Engineer: The target is a DUF7352 domain-containing protein, with this sequence: MSKILKHYIMPSADVQHIEVPIGSQLISVIEQRDCIVVYALVDDPDREKEKVPVMCVGTGWDIKVPDDHYILRLIGTVKVGELVWHVLELQDINELPF

The starting design is a 90-residue minibinder: MSEYYVVKDGDNAYFYLEEQDYFYRLNENEGISVEKTFEEFLSKHDPDIEESIKEITKEELKEFVEEELEEQDDYKKELFKMLLKVIENQ

Predicted structure:
């Protein structure tokens, strides 16, 4: 049975990871109570967890994606106060599905 | 049940939030950084650092962050305020 669960994230110049059951998808990001919240669609909460690499960066920041990753997609952009944050899902090139 | 840990190493205070599985570095000159997972933190520090890890209460962590917030410039204050909200919602 699928569920949508939330995960808090903080702005950072570094790669962060969101732990979700294998096969889950990061589907959206919103501002909630001055926090940045990423939502995941979880098909099977009992599955083993994986760490999904993400970045949460500000407009105008230099974005340094590690050589062994690439930006898979934009999850979303949110405004918190006067600052705007972009949450990007990354893909580790060593963990590509065949 | 959420747990909170602090590690002090020189001028840095590192705070671990179990639900996020991250250490946050607080430094009087640099403010707040999202640092490393627990596993990554241990692999990057002297093995003896594990003996310095101390469990703290949520209230103790909030008080420390609030004190550090007052010392920060306006930009960093917003990040500290966001961190307080994350802690509150644990």
């Amino acid at each position: 049975m699928s569920k949508i669960l939330k995960h808090y994230i903080m702005p950072s110049a570094d790669v962060q990871h969101i732990e979700v059951p294998i096969g889950s998808q990061l589907i959206s990001v919103i501002e909630q109570r001055d926090c940045i919240v990423v939502y995941a669609l979880v098909d099977d909460p009992d599955r083993e967890k994986e760490k999904v690499p993400v970045m949460c960066v500000g407009t105008g920041w230099d974005i340094k994606v590690p050589d062994d990753h690439y930006i898979l997609r934009l999850i979303g952009t949110v405004k918190v106060g006067e600052l705007v944050w972009h949450v990007l899902e990354l893909q580790d090139i060593n963990e590509l599905p065949f | 049940m959420s747990e909170y840990y602090v590690v002090k190493d020189g001028d840095n205070a590192y705070f671990y939030l179990e639900e996020q599985d991250y250490f946050y570095r607080l430094n009087e000159n640099e403010g707040i950084s999202v640092e490393k997972t627990f596993e990554e933190f241990l692999s990057k520090h002297d093995p003896d650092i594990e003996e310095s890890i101390k469990e703290i209460t949520k209230e103790e962590l909030k008080e420390f962050v609030e004190e550090e917030l007052e010392e920060q410039d306006d930009y960093k204050k917003e990040l500290f305020k966001m961190l307080l909200k994350v802690i509150e919602n644990q």

What is the site like?

Analyst: Target Y8, M10, P11, I36, V80 and W85 offer nonpolar surface, alongside polar residues such as Q16 and H17. All structures and outcomes here are computed predictions, not measurements. Each step is compared with the reference, the best design so far.

Engineer: Step one makes Y to V at position 24, L to F at 83 and N to I at 89. Binder Y24 and L83 touch target M10, and N89 touches target Y8. Is binding better, worse or the same?

Analyst: Predicted worse, with no reliable pose. Disturbed packing around target M10 is one possible cause.

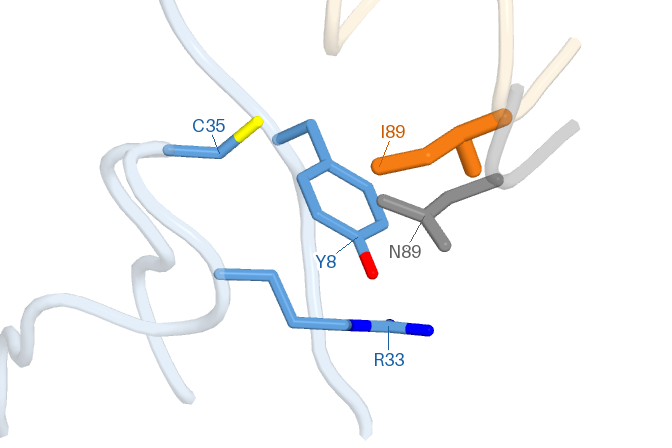
N to I at position 89 near target Y8, R33 and C35, with the old side chain gray, the new orange and target residues blue. Here and below, any dashes link polar atoms that lie close in one sampled model; the text follows the consensus of the predictions, so the two can differ.

Engineer: Binder Q20 grazes target Y8, and V34 meets target S12 and Q16. Do Q to F at position 20 and V to H at 34 make a stronger binder?

Analyst: No, weaker in the prediction, and its placement is uncertain. Either ring may be too bulky.

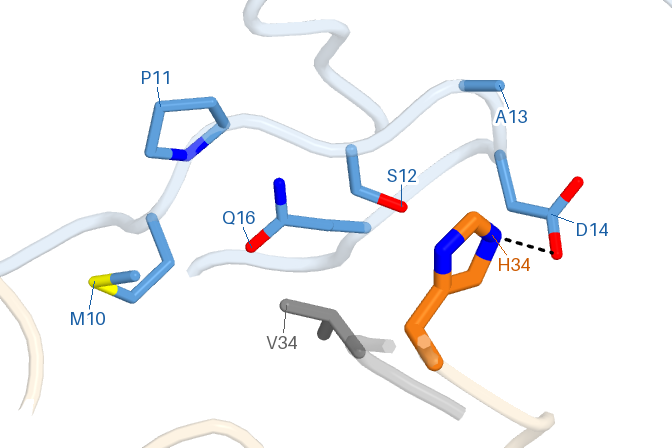
V to H at position 34, near target S12, D14 and Q16.

Engineer: Next come Y to L at position 24, V to A at 34 and K to P at 85, whose lysine pairs with target D34. Is that an upgrade?

Analyst: No, a predicted downgrade, without a dependable pose. Proline removes the charge and may distort the binder's fourth helix.

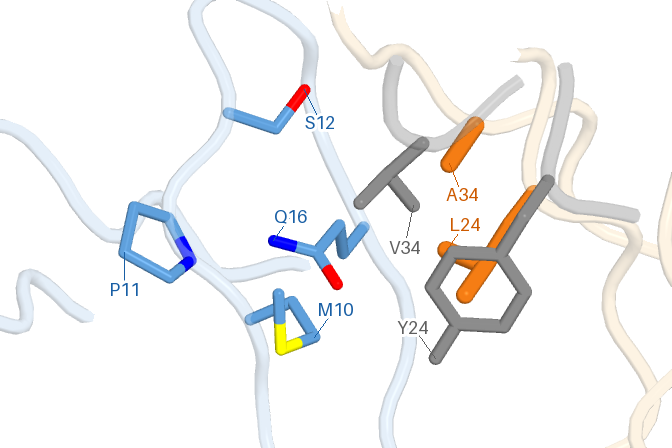
V to A at position 34 and Y to L at 24, overlaid on the earlier pose near target M10 and Q16.

Engineer: Binder M82 nestles against target M10, P11, I36 and V80. Does binding get worse or better with M to F at position 82 and L to I at 83?

Analyst: Worse, the model suggests, leaving the docking unresolved. A rigid ring may fit less well than flexible methionine.

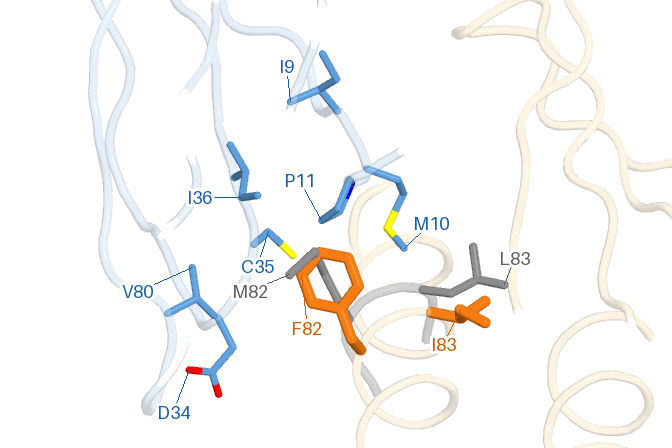
M to F at position 82 and L to I at 83, overlaid on the earlier pose near target M10, P11 and I36.

Engineer: Binder Y22 hydrogen-bonds to target H17's backbone, and L79 touches target P11 and W85. Is Y to F at position 22 with L to F at 79 better, worse or the same?

Analyst: Computed as worse, with no clear binding mode. Losing the tyrosine hydroxyl may contribute.

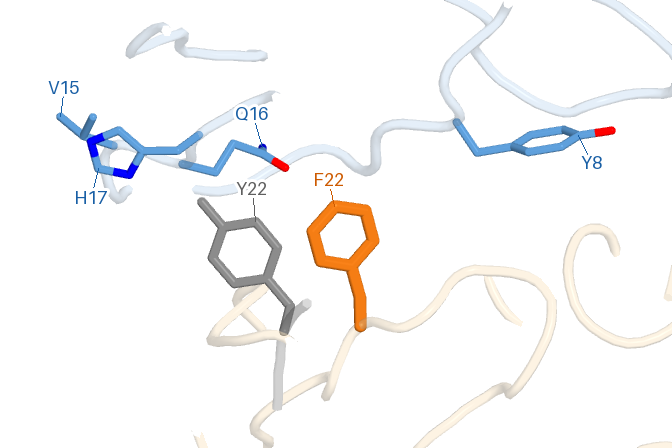
Y to F at position 22, near target Q16 and H17.

Engineer: Binder V86 rests on target Y8. Does V to Y at position 86 strengthen binding?

Analyst: No, predicted binding weakens, and no convincing pose emerges. Tyrosine is probably too large here.

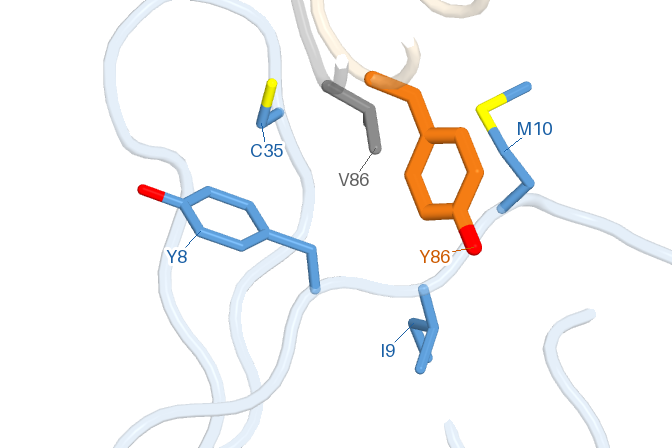
V to Y at position 86, near target Y8, M10 and C35.

Engineer: Take S to G at position 33 and L to K at 69, where neither residue steadily touches the target. An upgrade?

Analyst: Yes, a predicted upgrade, and both mutations enter the reference. Binder G33 only brushes target S12 and D14, but I32 gains backbone hydrogen bonds to target P11 and S12, and E30 reaches target W61. Glycine may let the strand settle, though its effect isn't isolated.

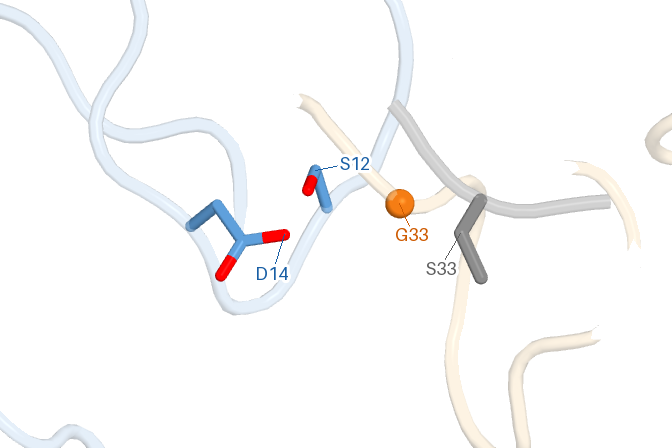
S to G at position 33, near target S12 and D14.

Engineer: Now Q to M at position 20, K to G at 36 and N to E at 89. Only N89 has a steady partner, target Y8. Does binding get worse or better?

Analyst: Better, by prediction, so all three stay. Binder M20 leans on target Y8, while E89 hydrogen-bonds to that tyrosine and forms a salt bridge with target R33. Both plausibly help.

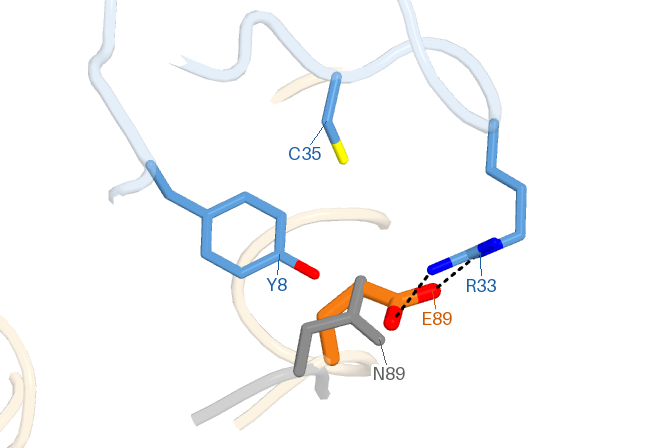
N to E at position 89, near target Y8 and R33.

Engineer: Is replacing that glutamate, E to K at position 89, better, worse or the same?

Analyst: Worse, as modelled. Lysine still touches target Y8 but puts positive charge beside target R33, probably turning attraction into repulsion.

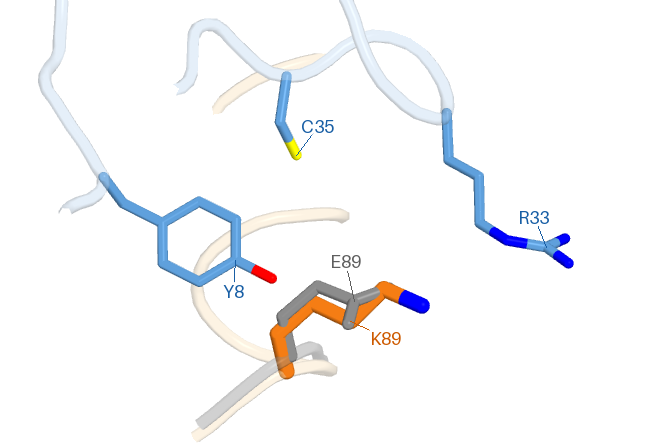
E to K at position 89, near target Y8 and R33.

Engineer: Binder V34 now lies against target D14 and Q16. Does V to A at position 34 alone make a stronger binder?

Analyst: Yes, predicted stronger, and it becomes the reference. Alanine keeps a backbone hydrogen bond to target D14 and contact with Q16. Binder Y22 loses a hydrogen bond, but E40 gains a salt bridge to target K51, perhaps because the smaller residue permits a shift.

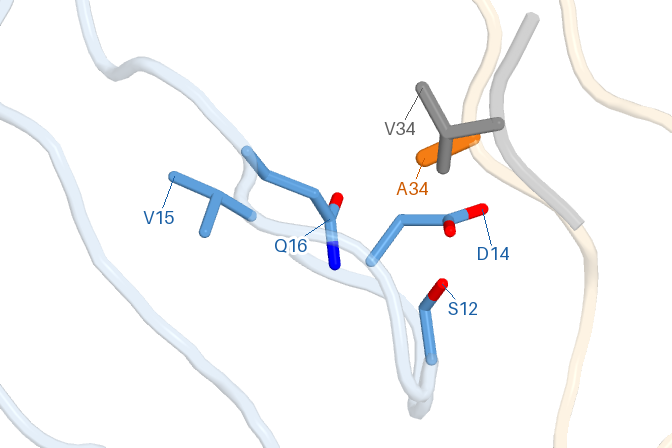
V to A at position 34, near target D14 and Q16.

Engineer: Binder Y22 still bonds to target H17's backbone, while K85 skims target R33, D34 and C35. Is Y to H at position 22 with K to Y at 85 an upgrade?

Analyst: No, a computed downgrade. Histidine contacts target Q16 and H17, and tyrosine target D34. The backbone bond disappears, as do binder E40's salt bridge and Y75's hydrogen bond to target W61, which may explain it.

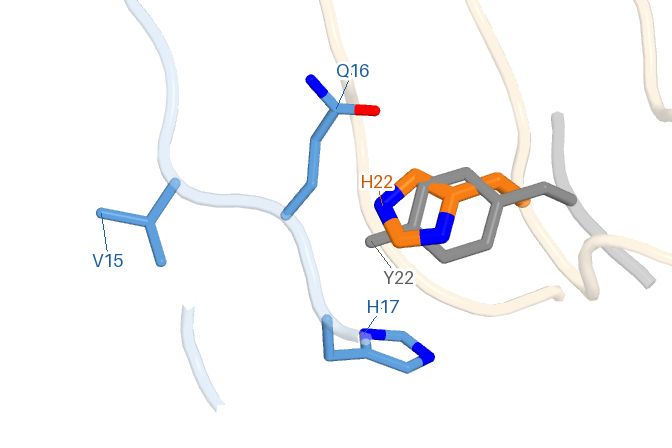
Y to H at position 22, near target Q16 and H17.

Engineer: Binder E30 touches target W61, and E89 pairs with target R33. Does binding get worse or better with E to D at positions 30 and 89?

Analyst: It is expected to worsen. Contacts with target W61 and Y8 survive, but the salt bridge goes. Aspartate seems too short to reach.

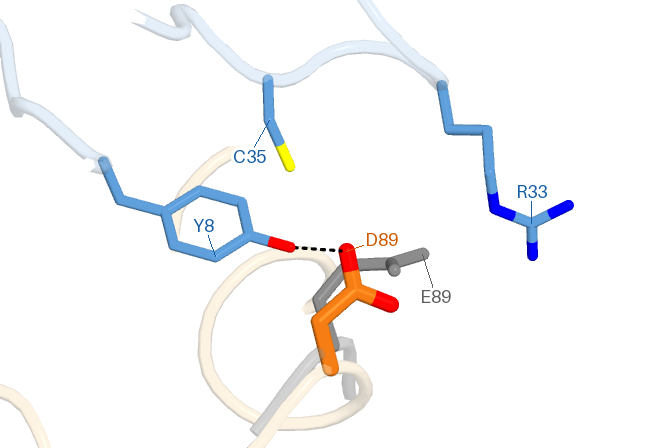
E to D at position 89, near target Y8 and R33.

Engineer: Y to W at position 22 replaces the partner of target H17's backbone. Better, worse or the same?

Analyst: Far worse, in the prediction. Tryptophan lies on target Q16 and H17 without that bond, and binder I32 loses both backbone bonds. The larger ring may displace the neighboring strand.

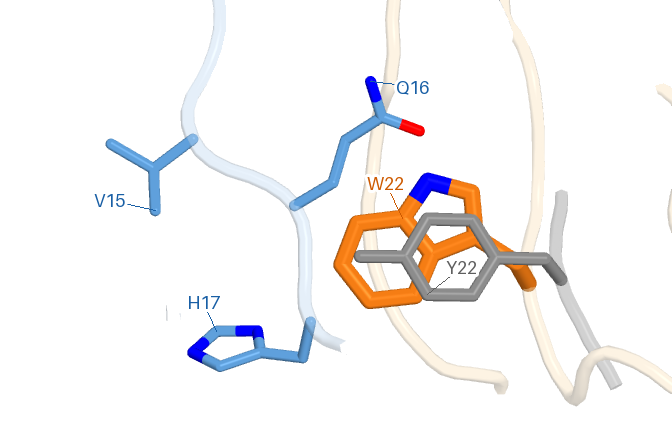
Y to W at position 22, near target Q16 and H17.

Engineer: Binder K54 has no steady target contact, and binder L83 touches target M10. Do K to R at position 54 and L to V at 83 strengthen binding?

Analyst: Yes, modelled binding is stronger, and both carry forward. Valine keeps the contact with target M10, binder F15 joins it, and K85 meets target D34, though some contacts with target P11 and W61 go. Valine may make room, but the mutations aren't separated.

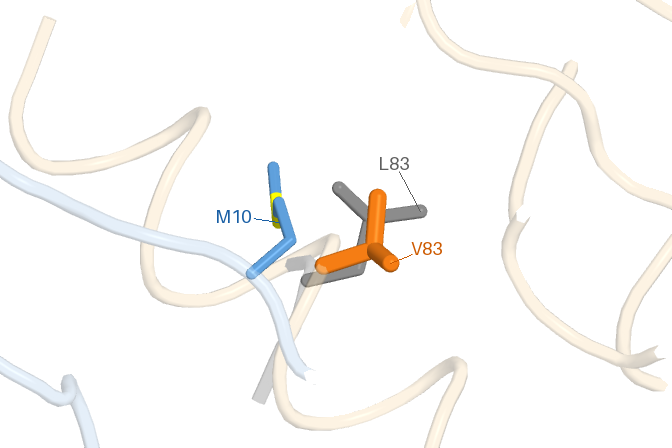
L to V at position 83, near target M10.

Engineer: Binder R25 and E89 form salt bridges with target D14 and R33, respectively. Is R to V at position 25 with E to L at 89 an upgrade?

Analyst: No, a large predicted downgrade. Valine makes no steady contact, and leucine merely rests against target Y8 and R33. Losing both charge pairs is the likely cost.

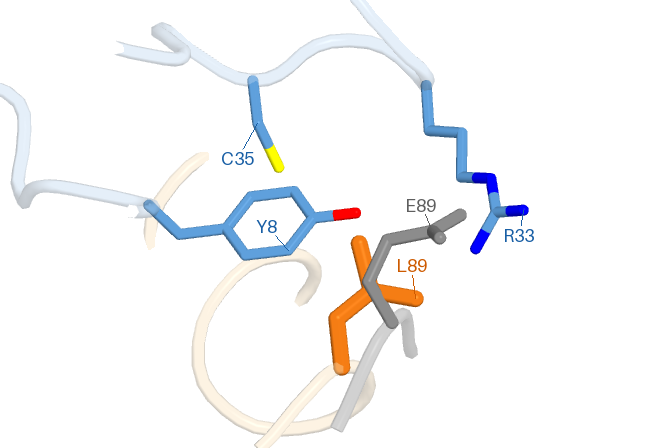
E to L at position 89, near target Y8 and R33.

Engineer: Binder V86 sits among target Y8, M10 and C35. Does binding get worse or better with V to R at position 86 and E to W at 89?

Analyst: Much worse, as computed. Arginine brings charge among those largely nonpolar neighbors, while tryptophan touches target R33 without glutamate's polar bonds. Either could be responsible.

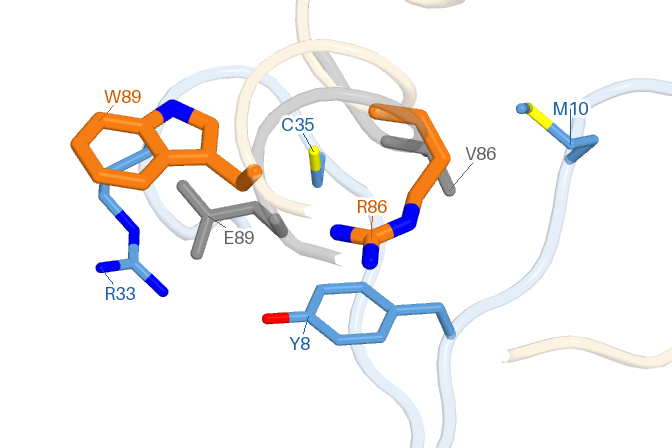
V to R at position 86 and E to W at 89, near target Y8, M10, R33 and C35.

Engineer: Binder Y24 and V83 both touch target M10. Is Y to N at position 24 with V to I at 83 better, worse or the same?

Analyst: Predicted far worse, with no trustworthy pose. Asparagine may leave target M10 poorly covered, or isoleucine may crowd it.

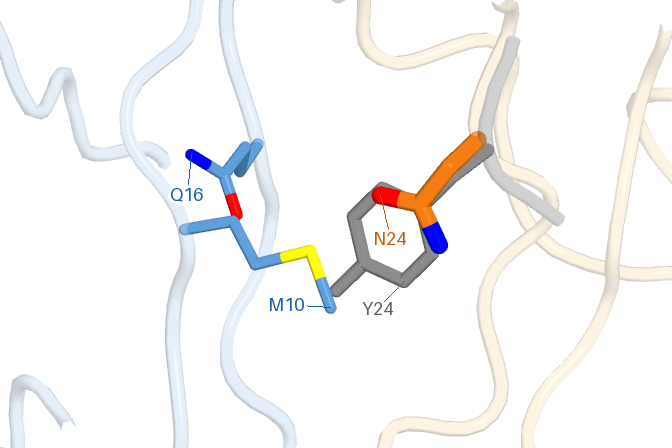
Y to N at position 24, near target M10 and Q16.

Engineer: Which design is best overall?

Analyst: The one from step fourteen, predicted to be far better than the start, with a confident interface. It carries M20, G33, A34, G36, R54, K69, V83 and E89: MSEYYVVKDGDNAYFYLEEMDYFYRLNENEGIGAEGTFEEFLSKHDPDIEESIREITKEELKEFVEEEKEEQDDYKKELFKMVLKVIEEQ

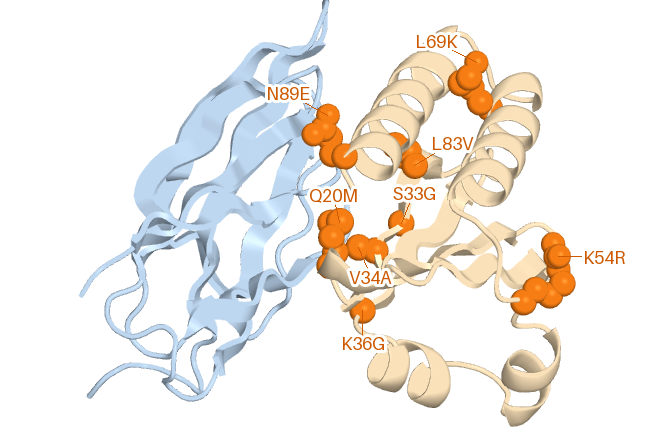
The final complex, with the target pale blue, the binder pale orange and side chains changed from the start as orange spheres.

Engineer: What does this target want from a binder?

Analyst: The predictions favor nonpolar cover for target M10 from binder F15, Y24, V83 and V86, with L79 and M82 against target W85 and M20 against target Y8. They favor small residues at binder positions 33 and 34, in a strand that bonds through its backbone.

Among polar contacts, they favor tyrosine at 22 for target H17's backbone and glutamate at 89 for target Y8 and R33. Binder R25, E40 and K85 complement target D14, K51 and D34, respectively.

They disfavor tryptophan at 22, bulk at 86 and positive charge at 89. Shorter or nonpolar residues at 89 and nonaromatic ones at 24 also look best avoided, though that evidence comes from combined mutations.